Fitting an antibody to the copper chaperone CopZ

A small protein gives an antibody little to hold. On CopZ, a bacterial copper chaperone, the surface around its pair of cysteines is rich in glycine, alanine, serine and threonine. Such short side chains offer limited hydrophobic area, and any polar group that a binder covers must give up its hydrogen bonds to water. The chemical problem is to make covering that surface worth the cost.

The target sequence is: MATATSMTFTVQGLHCTGCADTLGSALRNLDGVIRARVDYETGQMEVRFDPDRVSEDDVRERIRASGFEPD

The starting antibody Fv is: VH: QVQLVQSGSELKKPGASVKVSCKASGYDITNYLIHWVRQAPGQGLEWMGWILAKFNIQTYADDFKGRFVFSLDTSVSTAYLQISSLKAEDTAVYYCARQRRRLPGFDYWGQGTLVTVSS VL: DIVMTQSPLSLPVTPGEPASISCKSSQSLFASYTGKNHLAWYLQKPGQSPQLLIYWASTRASGVPDRFSGSGSGTDFTLKISRVEAEDVGVYYCKQDYKGQAFGQGTKLEIK

In silico complex, binder last:
Amino acid sequence: MATATSMTFTVQGLHCTGCADTLGSALRNLDGVIRARVDYETGQMEVRFDPDRVSEDDVRERIRASGFEPD
Amino acid sequence: QVQLVQSGSELKKPGASVKVSCKASGYDITNYLIHWVRQAPGQGLEWMGWILAKFNIQTYADDFKGRFVFSLDTSVSTAYLQISSLKAEDTAVYYCARQRRRLPGFDYWGQGTLVTVSS
Amino acid sequence: DIVMTQSPLSLPVTPGEPASISCKSSQSLFASYTGKNHLAWYLQKPGQSPQLLIYWASTRASGVPDRFSGSGSGTDFTLKISRVEAEDVGVYYCKQDYKGQAFGQGTKLEIK
């Protein structure tokens, strides 16, 4: 039963909105991610993904590889 | 020391293509963004988009979706701008510029590449 | 689509006197989670590439003299030069980096 899963992160270490946009792009480039966006009013990143193709840990690793800390 | 060195000026006819290079040295390009900025003669600066080197991801400003392609060859630390189907209105100086991944601002710029498109 | 509007477009000044350049954005540039106004200033000296002066509206970039200062918030921003020097001539651009990137049209600073 492959249904999309949503999760929300507070992104640490962001000091520019363009930097946040690049993180969103890096997550959307990860296979299995359906949607990723940063809400600049809350500082939260929402990621929707297919749990059969990508795990929560894979998402967290991509965030770290992009130079940011999840949570 | 950080440098962005761009390829030399180009004279092209309408309908041709051009590829501008931007060679980075003195830093690891995978930890930074490369932006492209256009300046038509006598005009202001116009942002074209960026490439995120680590993942080879491109984002284009709306006016530059189409004939403009950003690419990267990390083996030679070089970013490229390719413009196809050149028009006279593409005549401009094209700059590459670096942005730190976590901080705003374009802190180092290439010297610019003049592309002239004329009959 | 954030539009950046600068004034004046041309600014003749006498050396040693102050100069002030205004930049207005069509939308607020404040991001609550960063606590910053996402506005930068650049100088393009004659025949040169642009150079970064100010980011986050008021933070001077490395190596920029303290006679340059930025202020403002939301939609209204100002660059001030407390005492203009001959080396300050060129075109000044504001740029937003709140959503995408967009430059103002430029302010040409000239010595009278």

Residues are numbered sequentially along each chain, without an antibody numbering scheme. All structures and effects on binding here are computed, with none measured in the lab. Each step mutates the parent, meaning the best design so far, and is judged against it.

Step 1 combines heavy-chain R100F in CDR-H3 with light-chain K99T in CDR-L3. The starting antibody has no reliable placement on CopZ, so neither original residue has contacts to report. The double substitution is predicted to reduce affinity for the target, and the parent stays. Two positive charges are gone, but the variant's placement is also uncertain, which leaves no structural explanation.

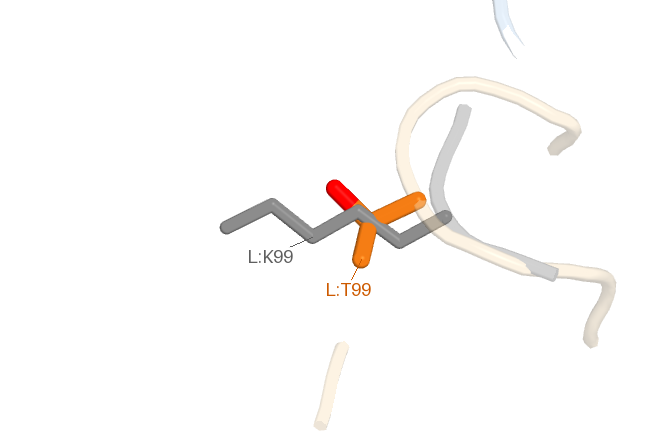
Light-chain K99T, with no target residue near enough to draw; close-ups show the old side chain in gray, the new one in orange and any target residues in blue. Each close-up shows one of several predicted models, with close polar atoms joined by dashes; the discussion ignores those that don't recur across predictions.

Step 2 is heavy-chain I57V in CDR-H2, which trims one carbon from an isoleucine whose contacts are undefined. The change is expected to hurt binding and is dropped. The valine variant does not settle on the target either, so a loss of hydrophobic contact is only a guess.

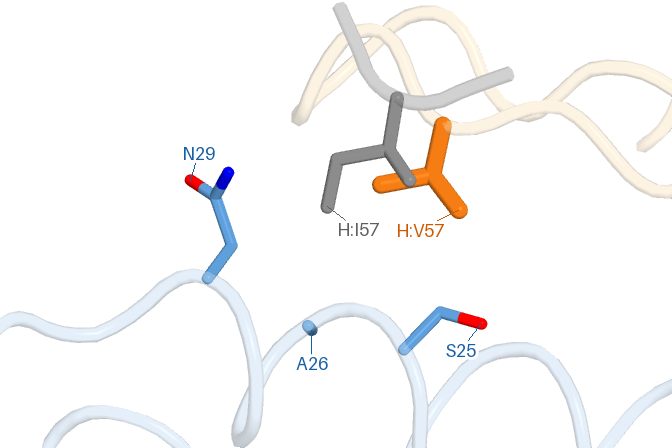
Heavy-chain I57V, with target Ser25, Ala26 and Asn29.

Step 3 is light-chain A31I in CDR-L1, where the alanine likewise has no assignable partners. A31I is computed to be favorable for binding, and the variant becomes the parent. The antibody now takes a definite position, with light-chain Ile31 resting against target Thr17 and Tyr40. The larger, branched side chain probably reaches nonpolar surface that alanine's methyl group cannot, helping to anchor the loop.

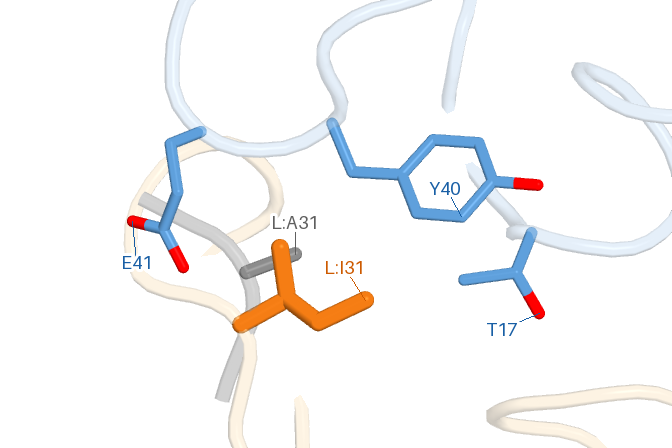
Light-chain A31I, with target Thr17, Tyr40 and Glu41.

Step 4 pairs heavy-chain F55W in CDR-H2 with light-chain Y98V in CDR-L3. The phenylalanine lies against the target's helical residues Ala26, Arg62, Ala65 and Ser66, while the tyrosine's backbone hydrogen-bonds to target Thr17. The variant's predicted affinity is lower than that of the parent, which is kept. The complex no longer has a dependable arrangement. Tryptophan may be too broad for the phenylalanine's place, or the β-branched valine may shift the CDR-L3 backbone, but the two effects cannot be separated.

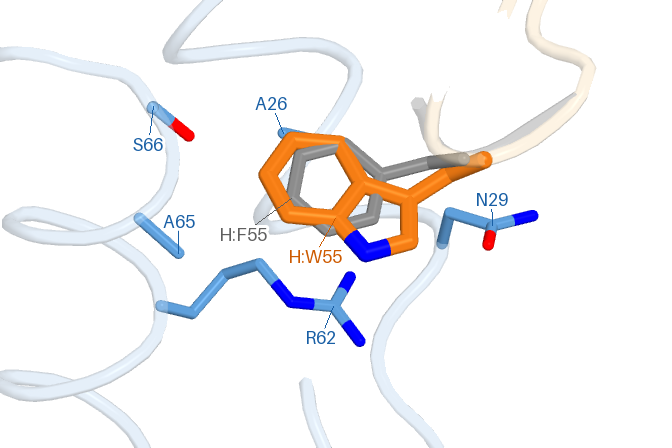
Heavy-chain F55W, with target Ala26, Asn29, Arg62, Ala65 and Ser66.

Step 5 makes light-chain Y98K and G100R, both in CDR-L3. The tyrosine has its backbone bond to target Thr17, and the glycine just grazes target Asp21. If the binder acquires both mutations, the modelled complex is less stable, so neither is kept. An arginine near an aspartate might suggest a salt bridge, but this variant has no clear binding position. The loop may need glycine's flexibility or the aromatic ring, since both variants that replace light-chain Tyr98 fare worse, though each has a second mutation.

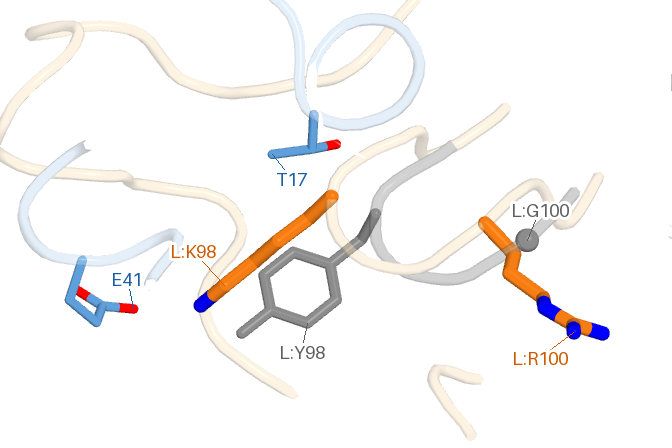
Light-chain Y98K and G100R, with target Thr17 and Glu41.

Step 6 is light-chain K36Y in CDR-L1, replacing a lysine that makes no consistent contact with CopZ. The substitution is predicted to be roughly neutral with respect to affinity, and the parent is unchanged. The tyrosine only brushes target His15, probably burying too little of its ring to matter.

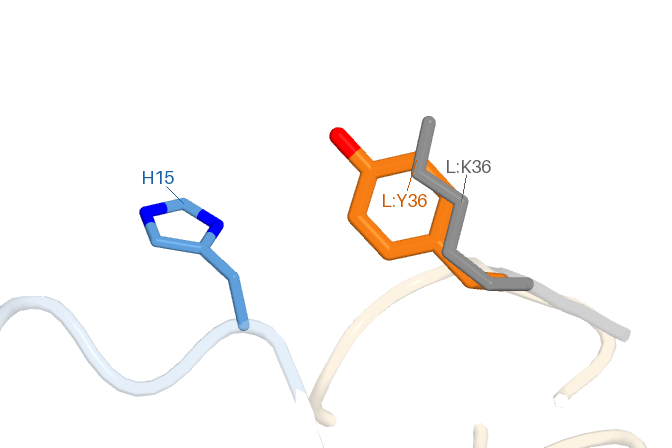
Light-chain K36Y, with target His15.

Step 7 combines heavy-chain I57W with light-chain T34D in CDR-L1. The isoleucine sits on a target helix at Ser25, Ala26 and Asn29, and the threonine leans on target His15. In the prediction, the double change hurts binding severely, and it is discarded. The antibody again loses its defined position. An indole may crowd the helix, or the aspartate may be costly to strip of water beside the histidine. Either or both could be responsible.

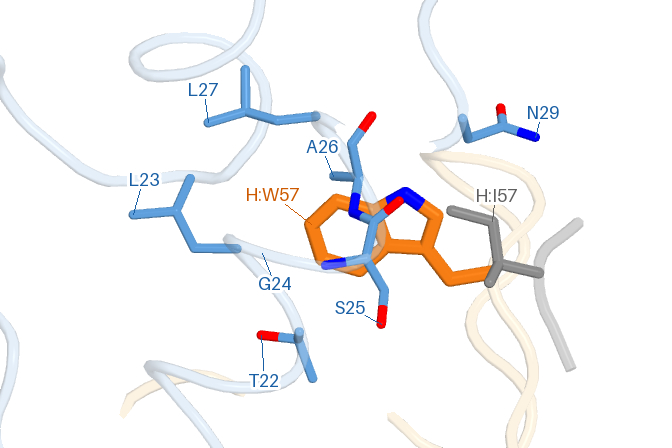
Heavy-chain I57W, with the variant laid onto the parent's pose beside the target stretch from Thr22 to Leu27 and Asn29.

Step 8 is light-chain Y33H in CDR-L1. The tyrosine hydrogen-bonds to the backbone of target Val11 and nestles among target Leu14, Glu41, Thr42 and Gly43. Y33H is computed to be about neutral for binding, so the parent stays. Histidine keeps the contacts with target Glu41, Thr42 and Gly43 but loses the others, while light-chain His38 gains contact with target Thr17. The gain may offset the losses, or the tyrosine's longer reach may simply be worth little.

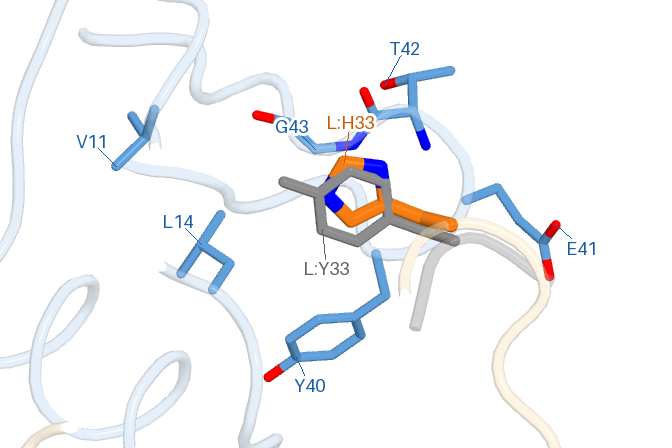
Light-chain Y33H, with target Val11, Leu14 and Tyr40 through Gly43.

Step 9 is light-chain T34A, shortening the threonine that rests on target His15. The variant's expected affinity is higher than the parent's, and it becomes the new parent. Alanine still touches the histidine, and the surrounding contacts rearrange. Light-chain His38 gains a hydrogen bond to the backbone of target His15, while light-chain Trp56 loses both its bond and its packing there. Light-chain Tyr33 also lets go of target Val11. A methyl group seems sufficient at this spot, and removing the hydroxyl may lower the cost of burial or let the loop settle more comfortably.

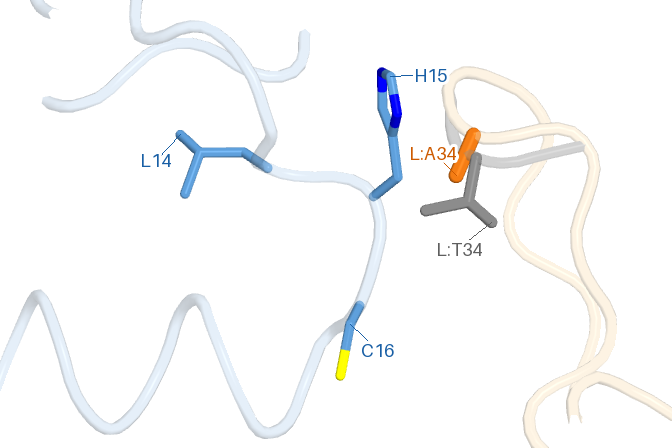
Light-chain T34A, with target Leu14, His15 and Cys16.

Step 10 joins heavy-chain R101L in CDR-H3 with light-chain H38D in CDR-L1. The arginine touches target Ser66 and hydrogen-bonds to its backbone. The histidine bonds to the backbone of target His15 and Thr17 and lies against target Cys16 and Thr17. Assuming the binder acquires both mutations, the complex is predicted to be more stable, and both are carried forward.

The leucine only skims target Cys19, Ser66 and Phe68, while the aspartate hydrogen-bonds to both the backbone and the side chain of target Thr17. Elsewhere, heavy-chain Lys54 bonds to the backbone of target Ala65, light-chain Ile31 meets target Cys16, and light-chain Trp56 recovers its bond to target His15. Target Thr17 lies at the start of a helix, where free backbone NH groups tend to welcome a carboxylate. That is a plausible reason for the gain, but the credit belongs to the pair of mutations.

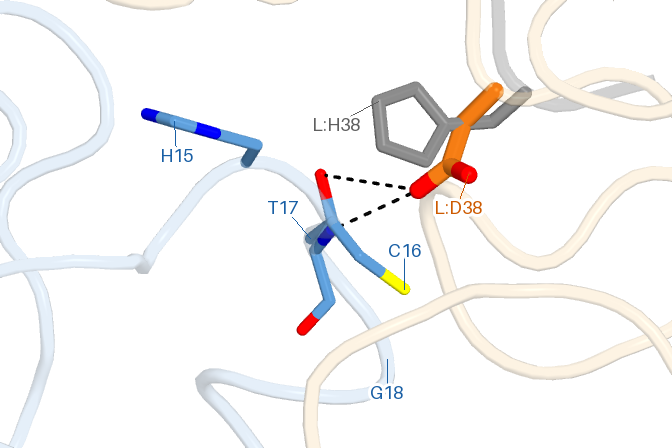
Light-chain H38D, with target His15, Cys16, Thr17 and Gly18.

Step 11 brings light-chain Y33H and K36Y together. In this parent, the tyrosine bonds to the backbone of target Leu14 and contacts target Leu14, Tyr40, Thr42 and Gly43, while the lysine lightly touches target His15. The double substitution reduces the computed affinity and is not kept. The new histidine bonds to the target backbone at Leu14, Tyr40 and Glu41 and packs against those residues, Thr42 and Gly43. The new tyrosine hardly reaches target His15. These contacts do not explain the decline, a reminder that extra hydrogen bonds need not make a better design.

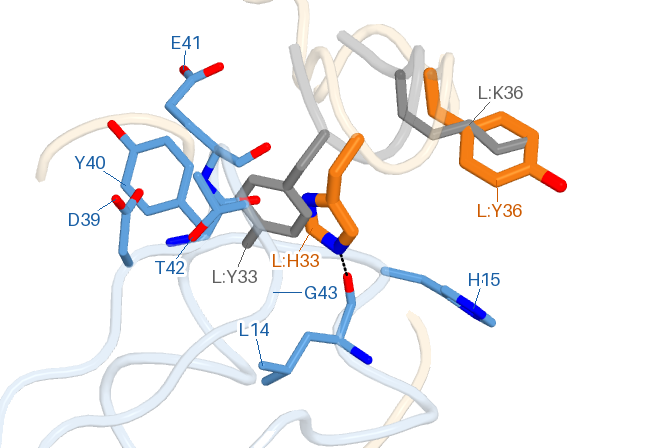
Light-chain Y33H and K36Y, with target Leu14, His15 and Asp39 through Gly43.

Step 12 combines heavy-chain L33V in CDR-H1 with light-chain Y33H. The leucine presses on target Thr22, and the tyrosine has the same contacts with target Leu14, Tyr40, Thr42 and Gly43 as before. The combined change is predicted to help binding, and both mutations enter the parent.

Valine keeps only a faint contact with target Thr22. Histidine bonds to the backbone of target Leu14 and Tyr40 and rests on target Thr42 and Gly43, and light-chain Ser32 now meets target Glu41. An imidazole can both donate and accept hydrogen bonds, which suits a place between two target loops. Yet Y33H is about neutral alone in an earlier parent and unfavorable alongside K36Y, so its value appears to depend on context. The smaller valine may ease the overall fit, but it is not tested alone.

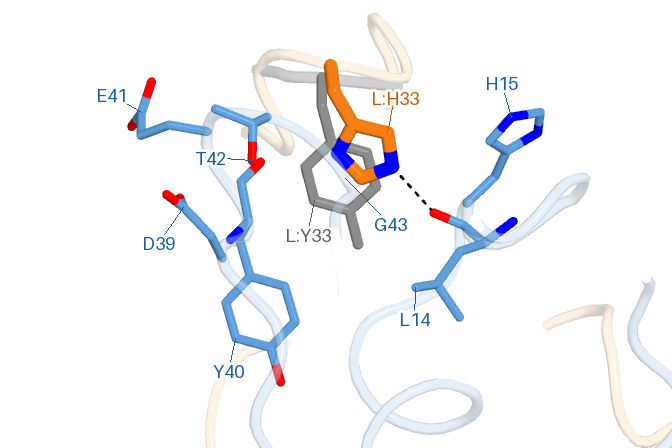
Light-chain Y33H, with target Leu14, His15 and Asp39 through Gly43.

Step 13 is heavy-chain P104I in CDR-H3, where the proline sits against target Cys16. P104I is computed to be strongly unfavorable for binding and is rejected. Isoleucine still contacts the cysteine, and new contacts even appear, including heavy-chain Trp50 with target Asp21 and a bond from heavy-chain Arg102 to the backbone of target Gly67. However, light-chain Trp56 loses its bond to target His15, and light-chain Ser32 parts from target Glu41. The contacts alone hardly explain so large a drop. Proline's ring restricts the backbone, so it may hold the loop in a shape that suits both chains.

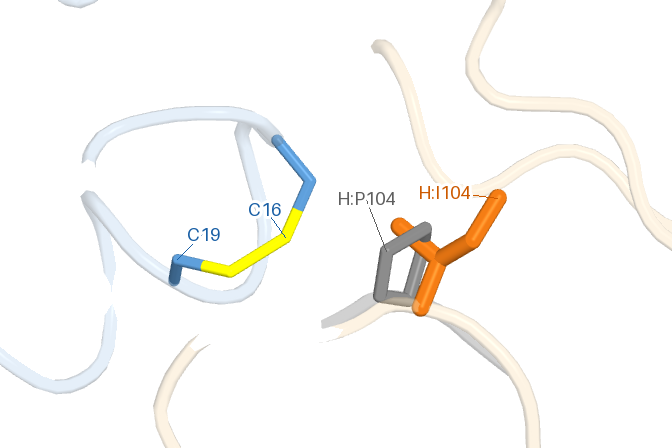
Heavy-chain P104I, with target Cys16 and Cys19.

Step 14 makes heavy-chain L103V and P104I together. The leucine lies at the edge of contact with target Cys16 and Cys19, next to the proline on target Cys16. The variant's modelled affinity is far lower than that of the parent, which stands. Valine only grazes target Cys19, isoleucine stays on target Cys16, and the same light-chain contacts vanish as in step 13. Shrinking the neighbor brings no rescue, which fits the idea that losing the proline is the problem.

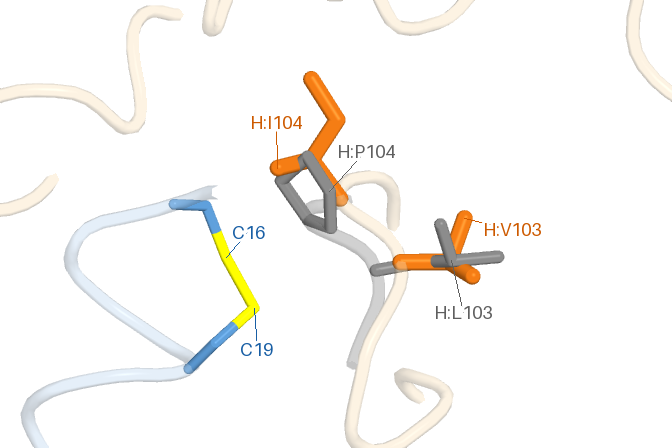
Heavy-chain L103V and P104I, with target Cys16 and Cys19.

Step 15 is heavy-chain K54Y in CDR-H2, where the lysine lies against target Ala65. Should the binder acquire K54Y, the complex is expected to be less stable, so the lysine stays. Tyrosine scarcely touches the alanine, although heavy-chain Phe55 gains contact with target Ser66. Target Ala65 is near the end of a helix, where exposed carbonyls may suit a flexible, positive side chain better than a rigid ring.

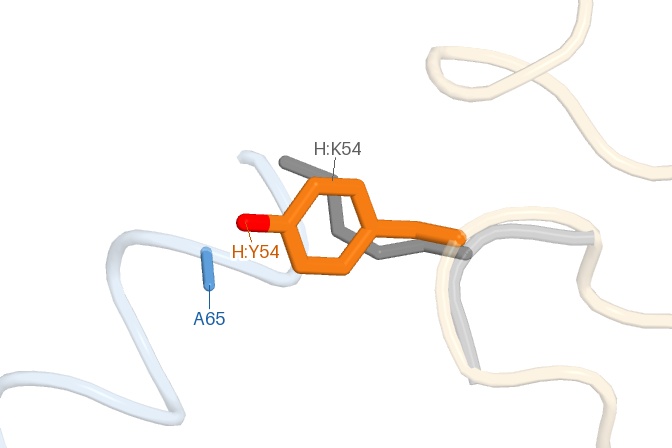
Heavy-chain K54Y, with target Ala65.

The best design is the one from step 12, carrying heavy-chain L33V and R101L and light-chain A31I, Y33H, T34A and H38D. It is predicted to bind far better than the starting antibody, with a well-defined interface.

Its sequence is: VH: QVQLVQSGSELKKPGASVKVSCKASGYDITNYVIHWVRQAPGQGLEWMGWILAKFNIQTYADDFKGRFVFSLDTSVSTAYLQISSLKAEDTAVYYCARQRLRLPGFDYWGQGTLVTVSS VL: DIVMTQSPLSLPVTPGEPASISCKSSQSLFISHAGKNDLAWYLQKPGQSPQLLIYWASTRASGVPDRFSGSGSGTDFTLKISRVEAEDVGVYYCKQDYKGQAFGQGTKLEIK

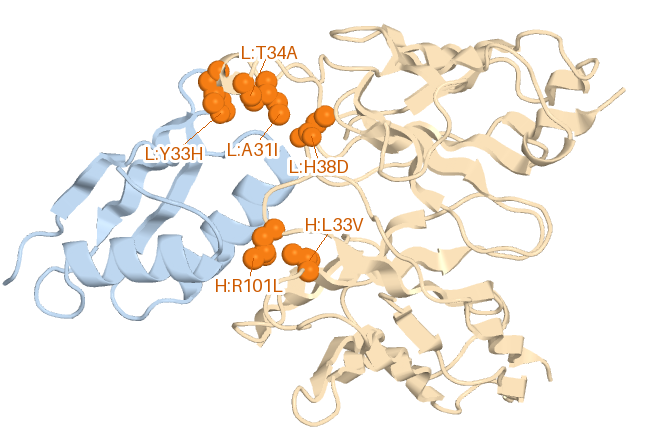
The whole final complex, with the target in pale blue, the binder in pale orange and the side chains that differ from the start as orange spheres.

On the light-chain side, the predictions favor a binder that pairs compact hydrophobic contacts with hydrogen bonds to CopZ's exposed backbone. The clearest evidence is for light-chain Ile31, which ends up on target Cys16, and the small light-chain Ala34 on target His15, since each improves its parent alone. Light-chain Asp38 offers a carboxylate to target Thr17, and light-chain His33 links the backbone of target Leu14 and Tyr40, though both succeed only as part of a pair. Light-chain Trp56 and the backbone of light-chain Asp97 add bonds to target His15 and Gly18, respectively.

On the heavy-chain side, the predictions favor keeping the residues that cover the target's helices: an aromatic Phe55, a branched aliphatic Ile57 and a flexible Lys54. Heavy-chain Trp50 and Leu52 on target Thr22, and heavy-chain Arg102 on target Gly67 and Phe68, complete the surface but are never varied. Heavy-chain Pro104 against target Cys16 looks especially worth keeping, and isoleucine there is the clearest thing to avoid. The predictions also give no support to adding aromatic bulk, since no variant that introduces phenylalanine, tyrosine or tryptophan improves on its parent.